The target is the ATP synthase epsilon chain from Hyphomicrobiaceae.

Target sequence: MAEFSFELVSPERVLMSESVEHVVLPGSEGLLGVLSGHSPAVVTLKPGVISVLSGSTVKRKIYVRGGFAEINPETVTVLAEHAVDTEAADKDAISSELSVAEEDLADASDDDARYIAQSAIDALKSL

Starting minibinder sequence: NEREELREALEKLLKRVKEFMKEHREEMKEVPPEEKKFYRKEFFEILKAMMRFIKLLKERLRQ

In silico complex, binder last:
Amino acid sequence: MAEFSFELVSPERVLMSESVEHVVLPGSEGLLGVLSGHSPAVVTLKPGVISVLSGSTVKRKIYVRGGFAEINPETVTVLAEHAVDTEAADKDAISSELSVAEEDLADASDDDARYIAQSAIDALKSL
Amino acid sequence: NEREELREALEKLLKRVKEFMKEHREEMKEVPPEEKKFYRKEFFEILKAMMRFIKLLKERLRQ
Repeated sequence: MAEFSFELVSPERVLMSESVEHVVLPGSEGLLGVLSGHSPAVVTLKPGVISVLSGSTVKRKIYVRGGFAEINPETVTVLAEHAVDTEAADKDAISSELSVAEEDLADASDDDARYIAQSAIDALKSL
Repeated sequence: NEREELREALEKLLKRVKEFMKEHREEMKEVPPEEKKFYRKEFFEILKAMMRFIKLLKERLRQ
């Protein structure tokens, strides 16, 4: 399968910069699968898991919260306000993120905020 | 090093914001009047995310 350049950046560091076959992004309007040649787009992200795939195999999962992605036929760049690489993270990191999401749900003042917080909870529990 | 990589990301993003704003201005010339509110809303949501990320990068680089 053809590859494209995938770069994932958080304010703390560059988490990935490599050639990949397929990524699934948690776009604000839904999951977005990206392969080489995808038409140009810029999307905002909701809390969720970026999945990096090779064939049908998920090679890597990164929890992200906030930010956006720029998609072009040969490149995808994700700028995530907060990112946790689940391969490198220990249980405390995932538990801490879940606690933050649950606090956000309790503090939510409208339906949009509740939806975002619940999306984070659902994503973190899927790990 | 990580600090230099983040500085490069900041520089790229600052340039990208300028281009994104230029692209929006050109796109709006072709958008039907009844659809302009939707396109402006999408543009501002994306721009807000870009500007928030710029703020976070600048804060990190001050440390």

All structures and changes in binding described here are computational predictions that no measurement has confirmed.

The first design carries p.Glu2Met, replacing a glutamate in the binder's first helix that only grazes the target's Glu12 and Arg13. It is predicted to impair binding, so the starting sequence remains the current lead. The variant cannot be placed reliably on the target, and the faint original contacts do not explain why.

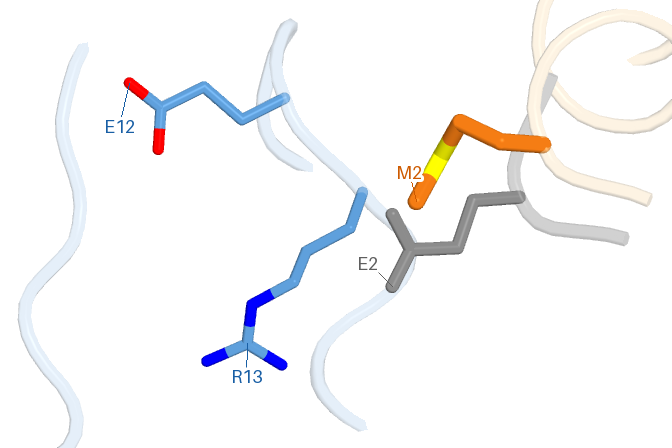
The p.Glu2Met variant laid onto the lead's pose, with the old side chain gray, the new one orange and the target's Glu12 and Arg13 blue. These views use one predicted model apiece and draw its polar contacts as dashes; some don't hold up in repeat predictions, and the text doesn't count them.

Next comes p.Ala9Leu + p.Leu56Tyr. The binder's Ala9 brushes the target's Val9, while Leu56, in the second helix, rests against the target's loop residues Pro11 and Glu81. The pair is predicted to impair binding, and no dependable pose emerges. Both side chains grow, so crowding is plausible at either site.

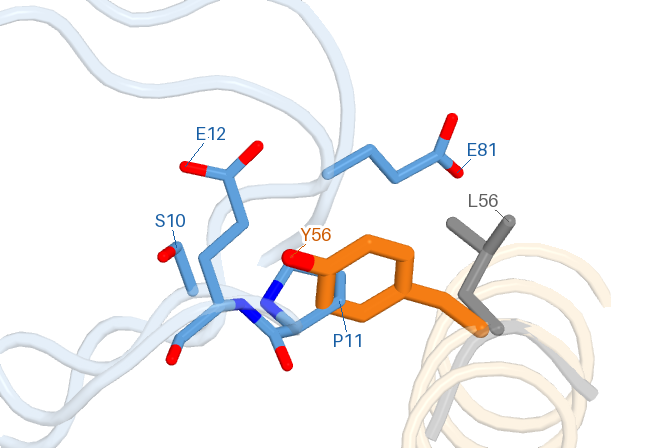
The p.Leu56Tyr change laid onto the lead's pose, near the target's Ser10, Pro11, Glu12 and Glu81.

The substitution p.Glu42Lys reverses a second-helix charge that lies close to the target's Glu29. It is predicted to improve binding greatly, and this design becomes the current lead. Lys42 makes only glancing contact with the target's Glu29, so the gain probably comes from exchanging repulsion between acids for a loose attraction.

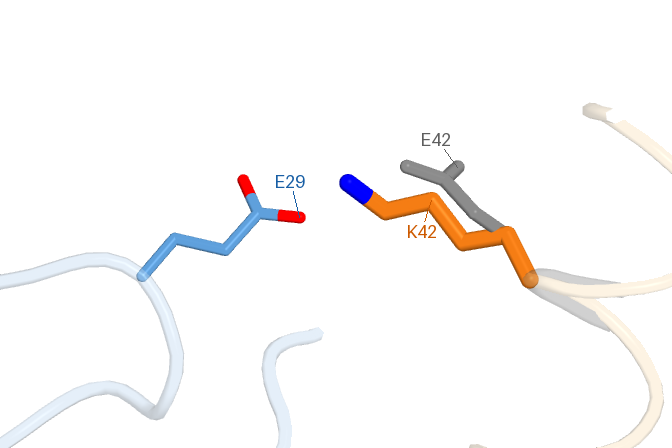
The p.Glu42Lys substitution beside the target's Glu29.

With p.Leu56Trp, the leucine lying against the target's Pro11 and Glu81 becomes the largest aromatic residue. This is predicted to impair binding severely, and the model finds no convincing arrangement of the complex. The space between these loops may suit leucine but be too tight for a broad, rigid ring.

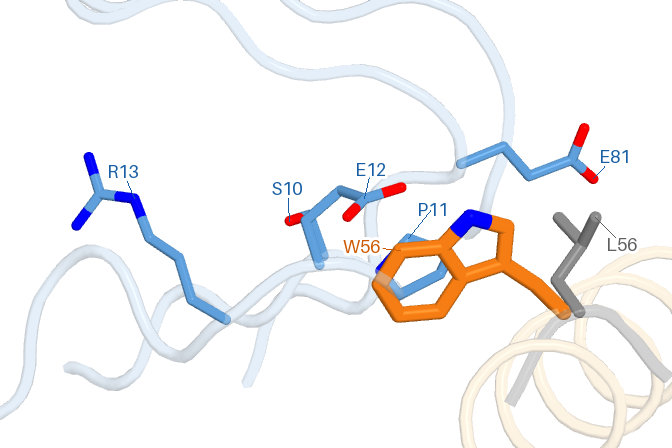
The p.Leu56Trp variant laid onto the lead's pose, near the target's Ser10, Pro11, Glu12, Arg13 and Glu81.

In p.Ala49Ser, a hydroxyl is added to a second-helix alanine that sits against the target's Phe68. The change is predicted to impair binding. Ser49 keeps that contact and even forms a hydrogen bond to the backbone of the target's Gly67. Perhaps the bond does not repay the cost of stripping water from the hydroxyl, and serine also favors helices less than alanine does.

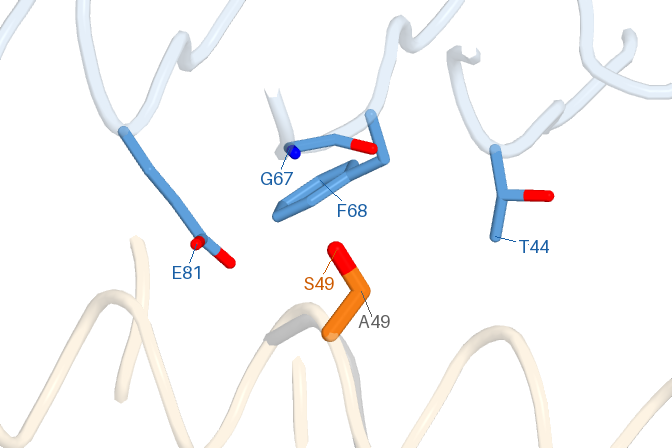
The p.Ala49Ser substitution among the target's Thr44, Gly67, Phe68 and Glu81.

Back in the first helix, p.Glu5Lys replaces a glutamate that leans on the target's Val14. This design is predicted to improve binding and takes over as the current lead. Lys5 keeps the contact, and the binder's Glu2 gains a hydrogen bond to the backbone of the target's Val14. That bond may help, as may a more positive charge facing an acidic target.

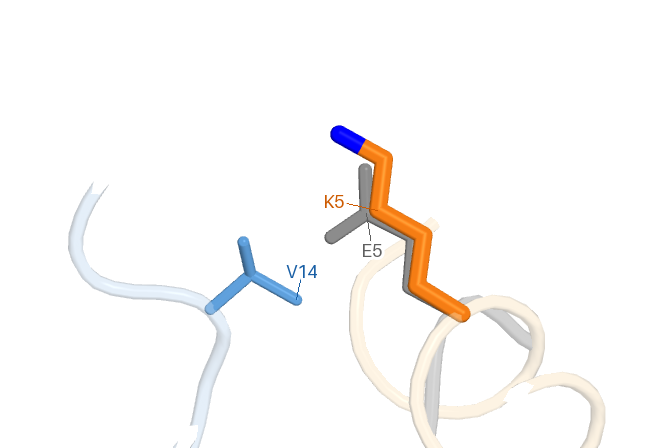
The p.Glu5Lys substitution next to the target's Val14.

The design p.Glu2Tyr + p.Leu56Tyr alters both that hydrogen-bonding glutamate and the leucine against the target's Pro11 and Glu81. Together they are predicted to impair binding sharply, and no reliable pose is found. Losing the bond could matter, and a ring at position 56 may again be too bulky, but these effects cannot be separated.

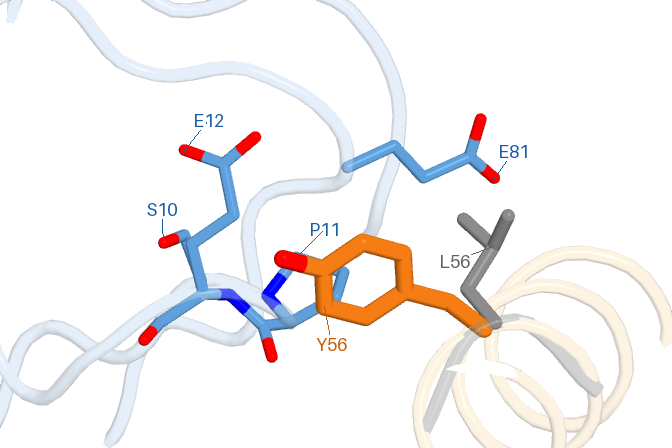
The p.Leu56Tyr change laid onto the lead's pose, with the target's Ser10, Pro11, Glu12 and Glu81.

In p.Arg52Lys + p.Arg60Lys, both second-helix positions keep their charge. The binder's Arg52 forms a salt bridge with the target's Glu81, and Arg60 lies against the target's Pro11. The combination is predicted to impair binding greatly. Lys52 retains the bridge, while Lys60 leaves the proline to form its own with the target's Glu12. Lost proline packing may contribute, but the contacts do not readily explain so large a drop.

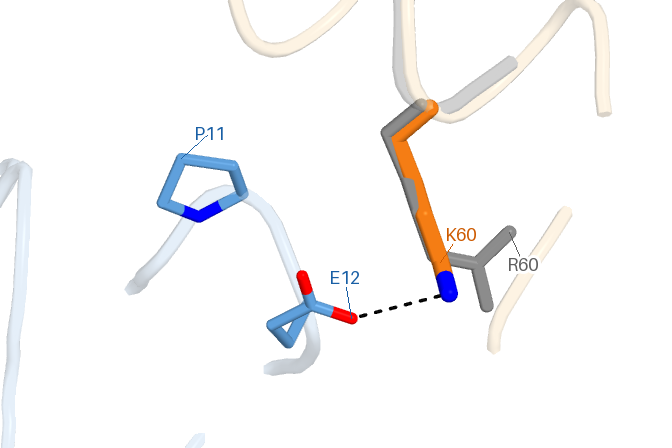
The p.Arg60Lys substitution near the target's Pro11 and Glu12.

The pair p.Phe53Val + p.Leu57Val shrinks neighboring hydrophobic residues on the second helix. The binder's Phe53 spans the target's Val9, Ser10, Pro11, Leu79, Ala80 and Glu81, and Leu57 also meets the proline. This is predicted to impair binding heavily, leaving no trustworthy pose. The valines may leave gaps and weaken the helix, though neither is tested alone.

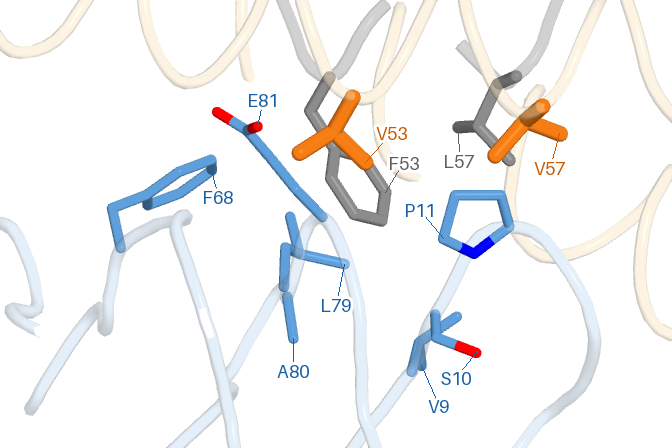
The p.Phe53Val + p.Leu57Val design with the target's Val9, Ser10, Pro11, Phe68, Leu79, Ala80 and Glu81.

Now p.Glu2Met is tried on the current lead, where Glu2 bonds to the backbone of the target's Val14. Here it is predicted to impair binding strongly. Met2 only skims the target's Ser10 and Pro11. The binder's Lys5 loses the target's Val14, and its Leu6 loses the target's Glu12 and Arg13, although its Arg60 gains a hydrogen bond to the backbone of the target's Pro11. Glutamate seems to help position this end of the first helix in a way methionine cannot.

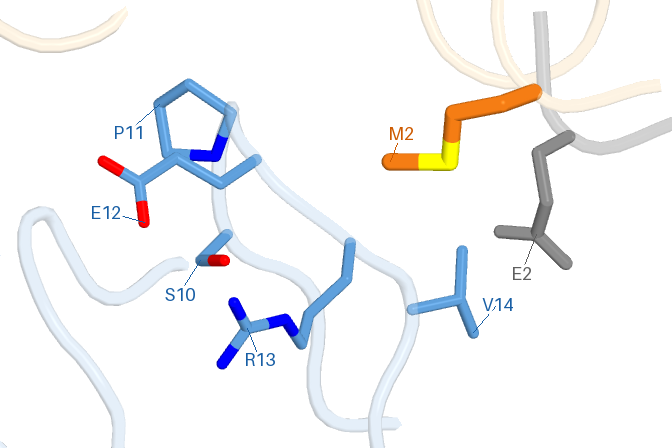
The p.Glu2Met substitution with the target's Ser10, Pro11, Glu12, Arg13 and Val14.

The design p.Arg16Thr + p.Arg60Glu replaces a first-helix arginine that forms a salt bridge with the target's Glu70, along with the arginine against the target's Pro11. It is predicted to impair binding substantially, and its placement is uncertain. Threonine cannot make the bridge, and Glu60 could bring negative charge near the target's Glu12. Either or both may be responsible.

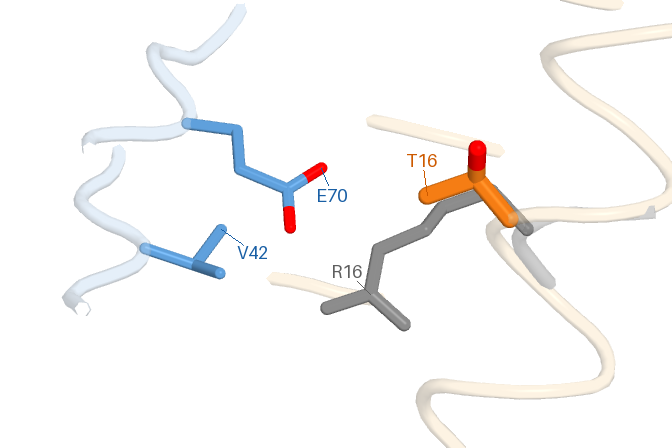
The p.Arg16Thr change laid onto the lead's pose, near the target's Val42 and Glu70.

In p.Ala9Val + p.Arg60His, the binder's Ala9 has no consistent target contact to give up, while Arg60 rests on the target's Pro11. The pair is predicted to improve binding, and both substitutions pass into the current lead. The binder's Val9 now reaches the target's Val9, and His60 lies against the target's Pro11 and Glu12.

Elsewhere, the binder's Glu2 gains contact with the target's Arg13, and its Leu13 with the target's Phe68. The binder's Lys5, Leu6 and Phe53 lose touch with the target's Val14, Pro11 and Glu81, respectively. A snugger overall fit is a plausible explanation, but neither substitution can be credited separately.

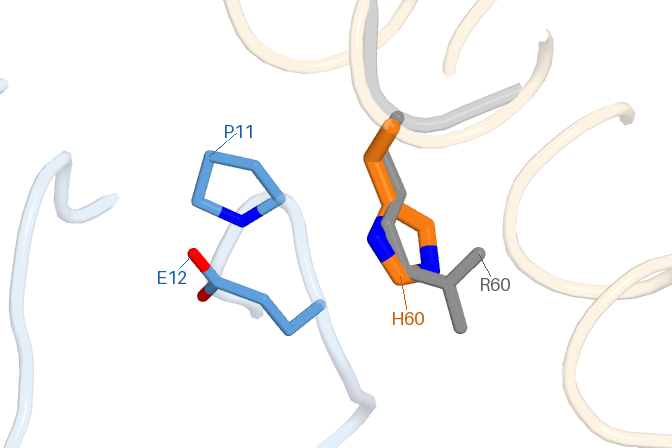
The p.Arg60His substitution beside the target's Pro11 and Glu12.

The substitution p.Met50Ile puts a branched side chain where a second-helix methionine lies against the target's Phe68. It is predicted to impair binding. Ile50 still touches the ring, but the binder's Leu13 no longer does. Flexible methionine may make it easier for both helices to share this surface.

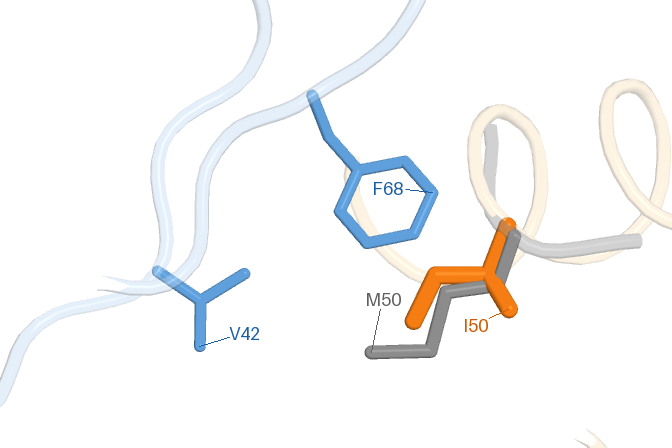
The p.Met50Ile substitution with the target's Val42 and Phe68.

With p.Met50Phe + p.Arg52Tyr, aromatic rings replace that methionine and the arginine paired with the target's Glu81. The design is predicted to impair binding markedly. Phe50 and Tyr52 still touch the target's Phe68 and Glu81, respectively, but the salt bridge is gone and the binder's Leu13 again loses the target's Phe68. That repeated loss suggests a poorer fit at position 50, though the tyrosine's share is unknown.

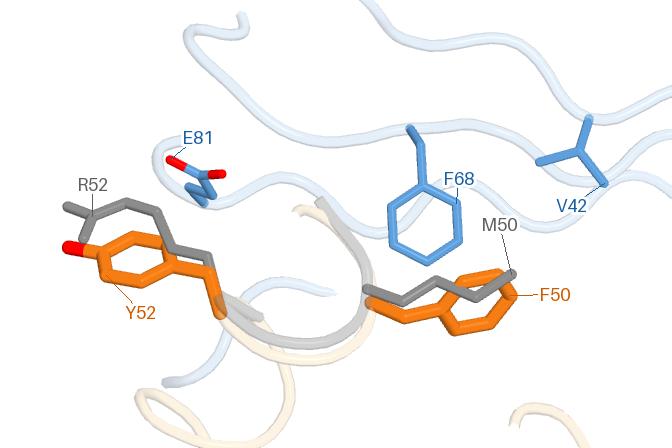
The p.Met50Phe + p.Arg52Tyr design with the target's Val42, Phe68 and Glu81.

The design p.Glu45Thr changes a second-helix glutamate that only brushes the target's Thr44. It is predicted to leave binding about the same, and the current lead stays. Thr45 makes equally slight contact, as might be expected at the rim of the interface.

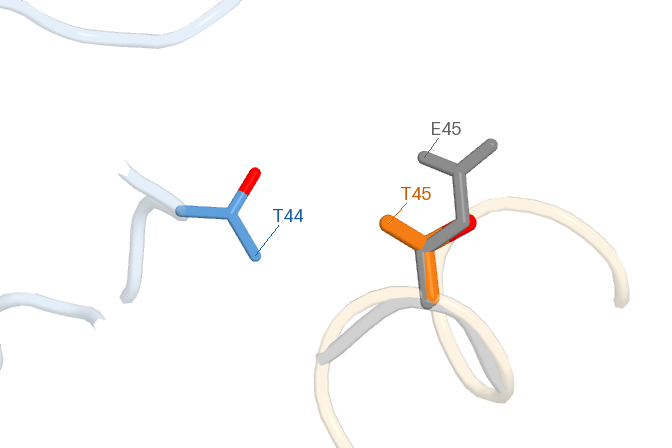
The p.Glu45Thr substitution near the target's Thr44.

In p.Arg52Gln, a neutral polar residue replaces the arginine that lies against the target's Glu81 and forms a salt bridge with it. Predicted binding is essentially unchanged, and the substitution is not kept. Gln52 hardly reaches the glutamate, so the bridge appears dispensable. Its loss alone is therefore unlikely to explain the result for p.Met50Phe + p.Arg52Tyr.

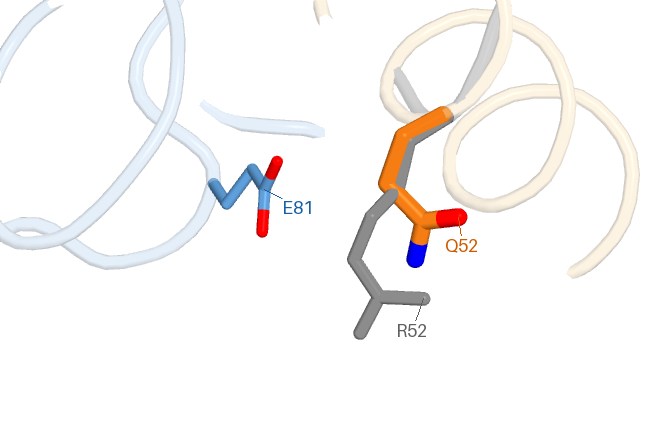
The p.Arg52Gln substitution beside the target's Glu81.

The substitution p.Phe53Ile removes the ring that covers the target's Val9, Ser10, Pro11, Leu79 and Ala80. It is predicted to have little effect on binding, so the current lead is retained. Ile53 contacts the target's Leu79, Ala80 and Glu81, and the binder's Val9 also reaches the target's Leu79. This repacking may compensate for the smaller side chain, suggesting that a ring is optional here, at least with valine at binder position 9.

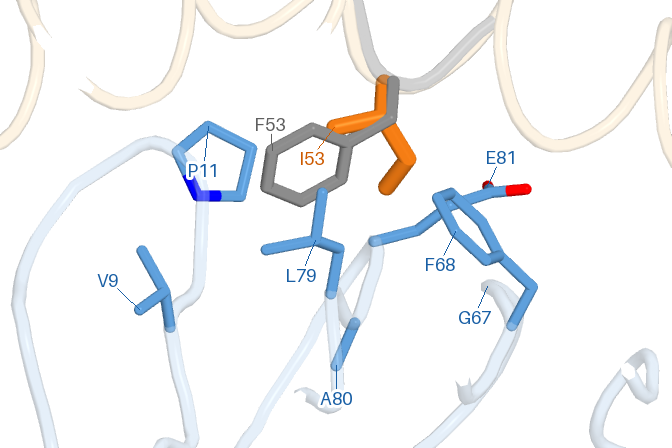
The p.Phe53Ile substitution among the target's Val9, Pro11, Gly67, Phe68, Leu79, Ala80 and Glu81.

The best design overall carries p.Glu5Lys + p.Ala9Val + p.Glu42Lys + p.Arg60His. It is predicted to improve binding greatly over the starting minibinder, and its interface is modelled with confidence.

Final sequence: NEREKLREVLEKLLKRVKEFMKEHREEMKEVPPEEKKFYRKKFFEILKAMMRFIKLLKEHLRQ

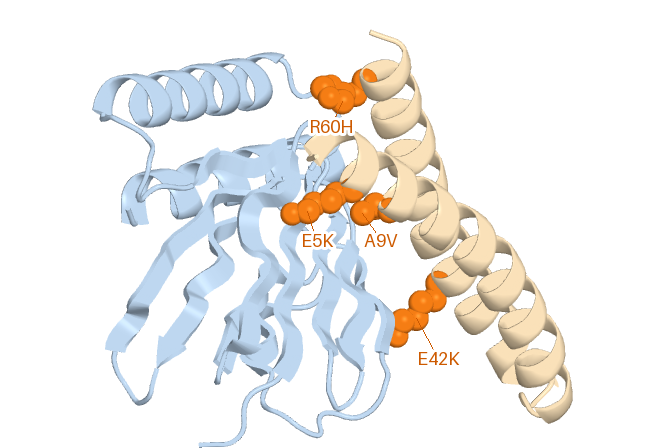
The whole final complex, with the target pale blue, the binder pale orange and the side chains that differ from the start as orange spheres.

For this target, the predictions favor a close hydrophobic fit across its strands. The binder's Val9, Leu13, Ile46, Ala49, Met50 and Phe53 together cover a surface that includes the target's Val9, Val42, Phe68 and Leu79. Alanine is preferred to serine at binder position 49, and methionine to isoleucine at 50, while 53 accepts phenylalanine or isoleucine. Around the target's Pro11, the favored set is the binder's Leu56, Leu57 and His60, with the histidine supported only in combination with the binder's Val9.

At the edges, the predictions favor lysine over glutamate at binder position 5 and especially at 42, near the target's Glu29. They also favor keeping the binder's Glu2, which joins Leu6 along the target's Glu12 to Val14 stretch. The binder's Arg16 bridge to the target's Glu70 seems worth preserving, although it is never changed alone, while position 45 tolerates threonine and 52 tolerates glutamine. The computed results argue against an acid at binder position 42, methionine at 2, large rings at 56 and shrinking 53 and 57 to valine together. They also caution against assuming that an added hydrogen bond or salt bridge will strengthen binding.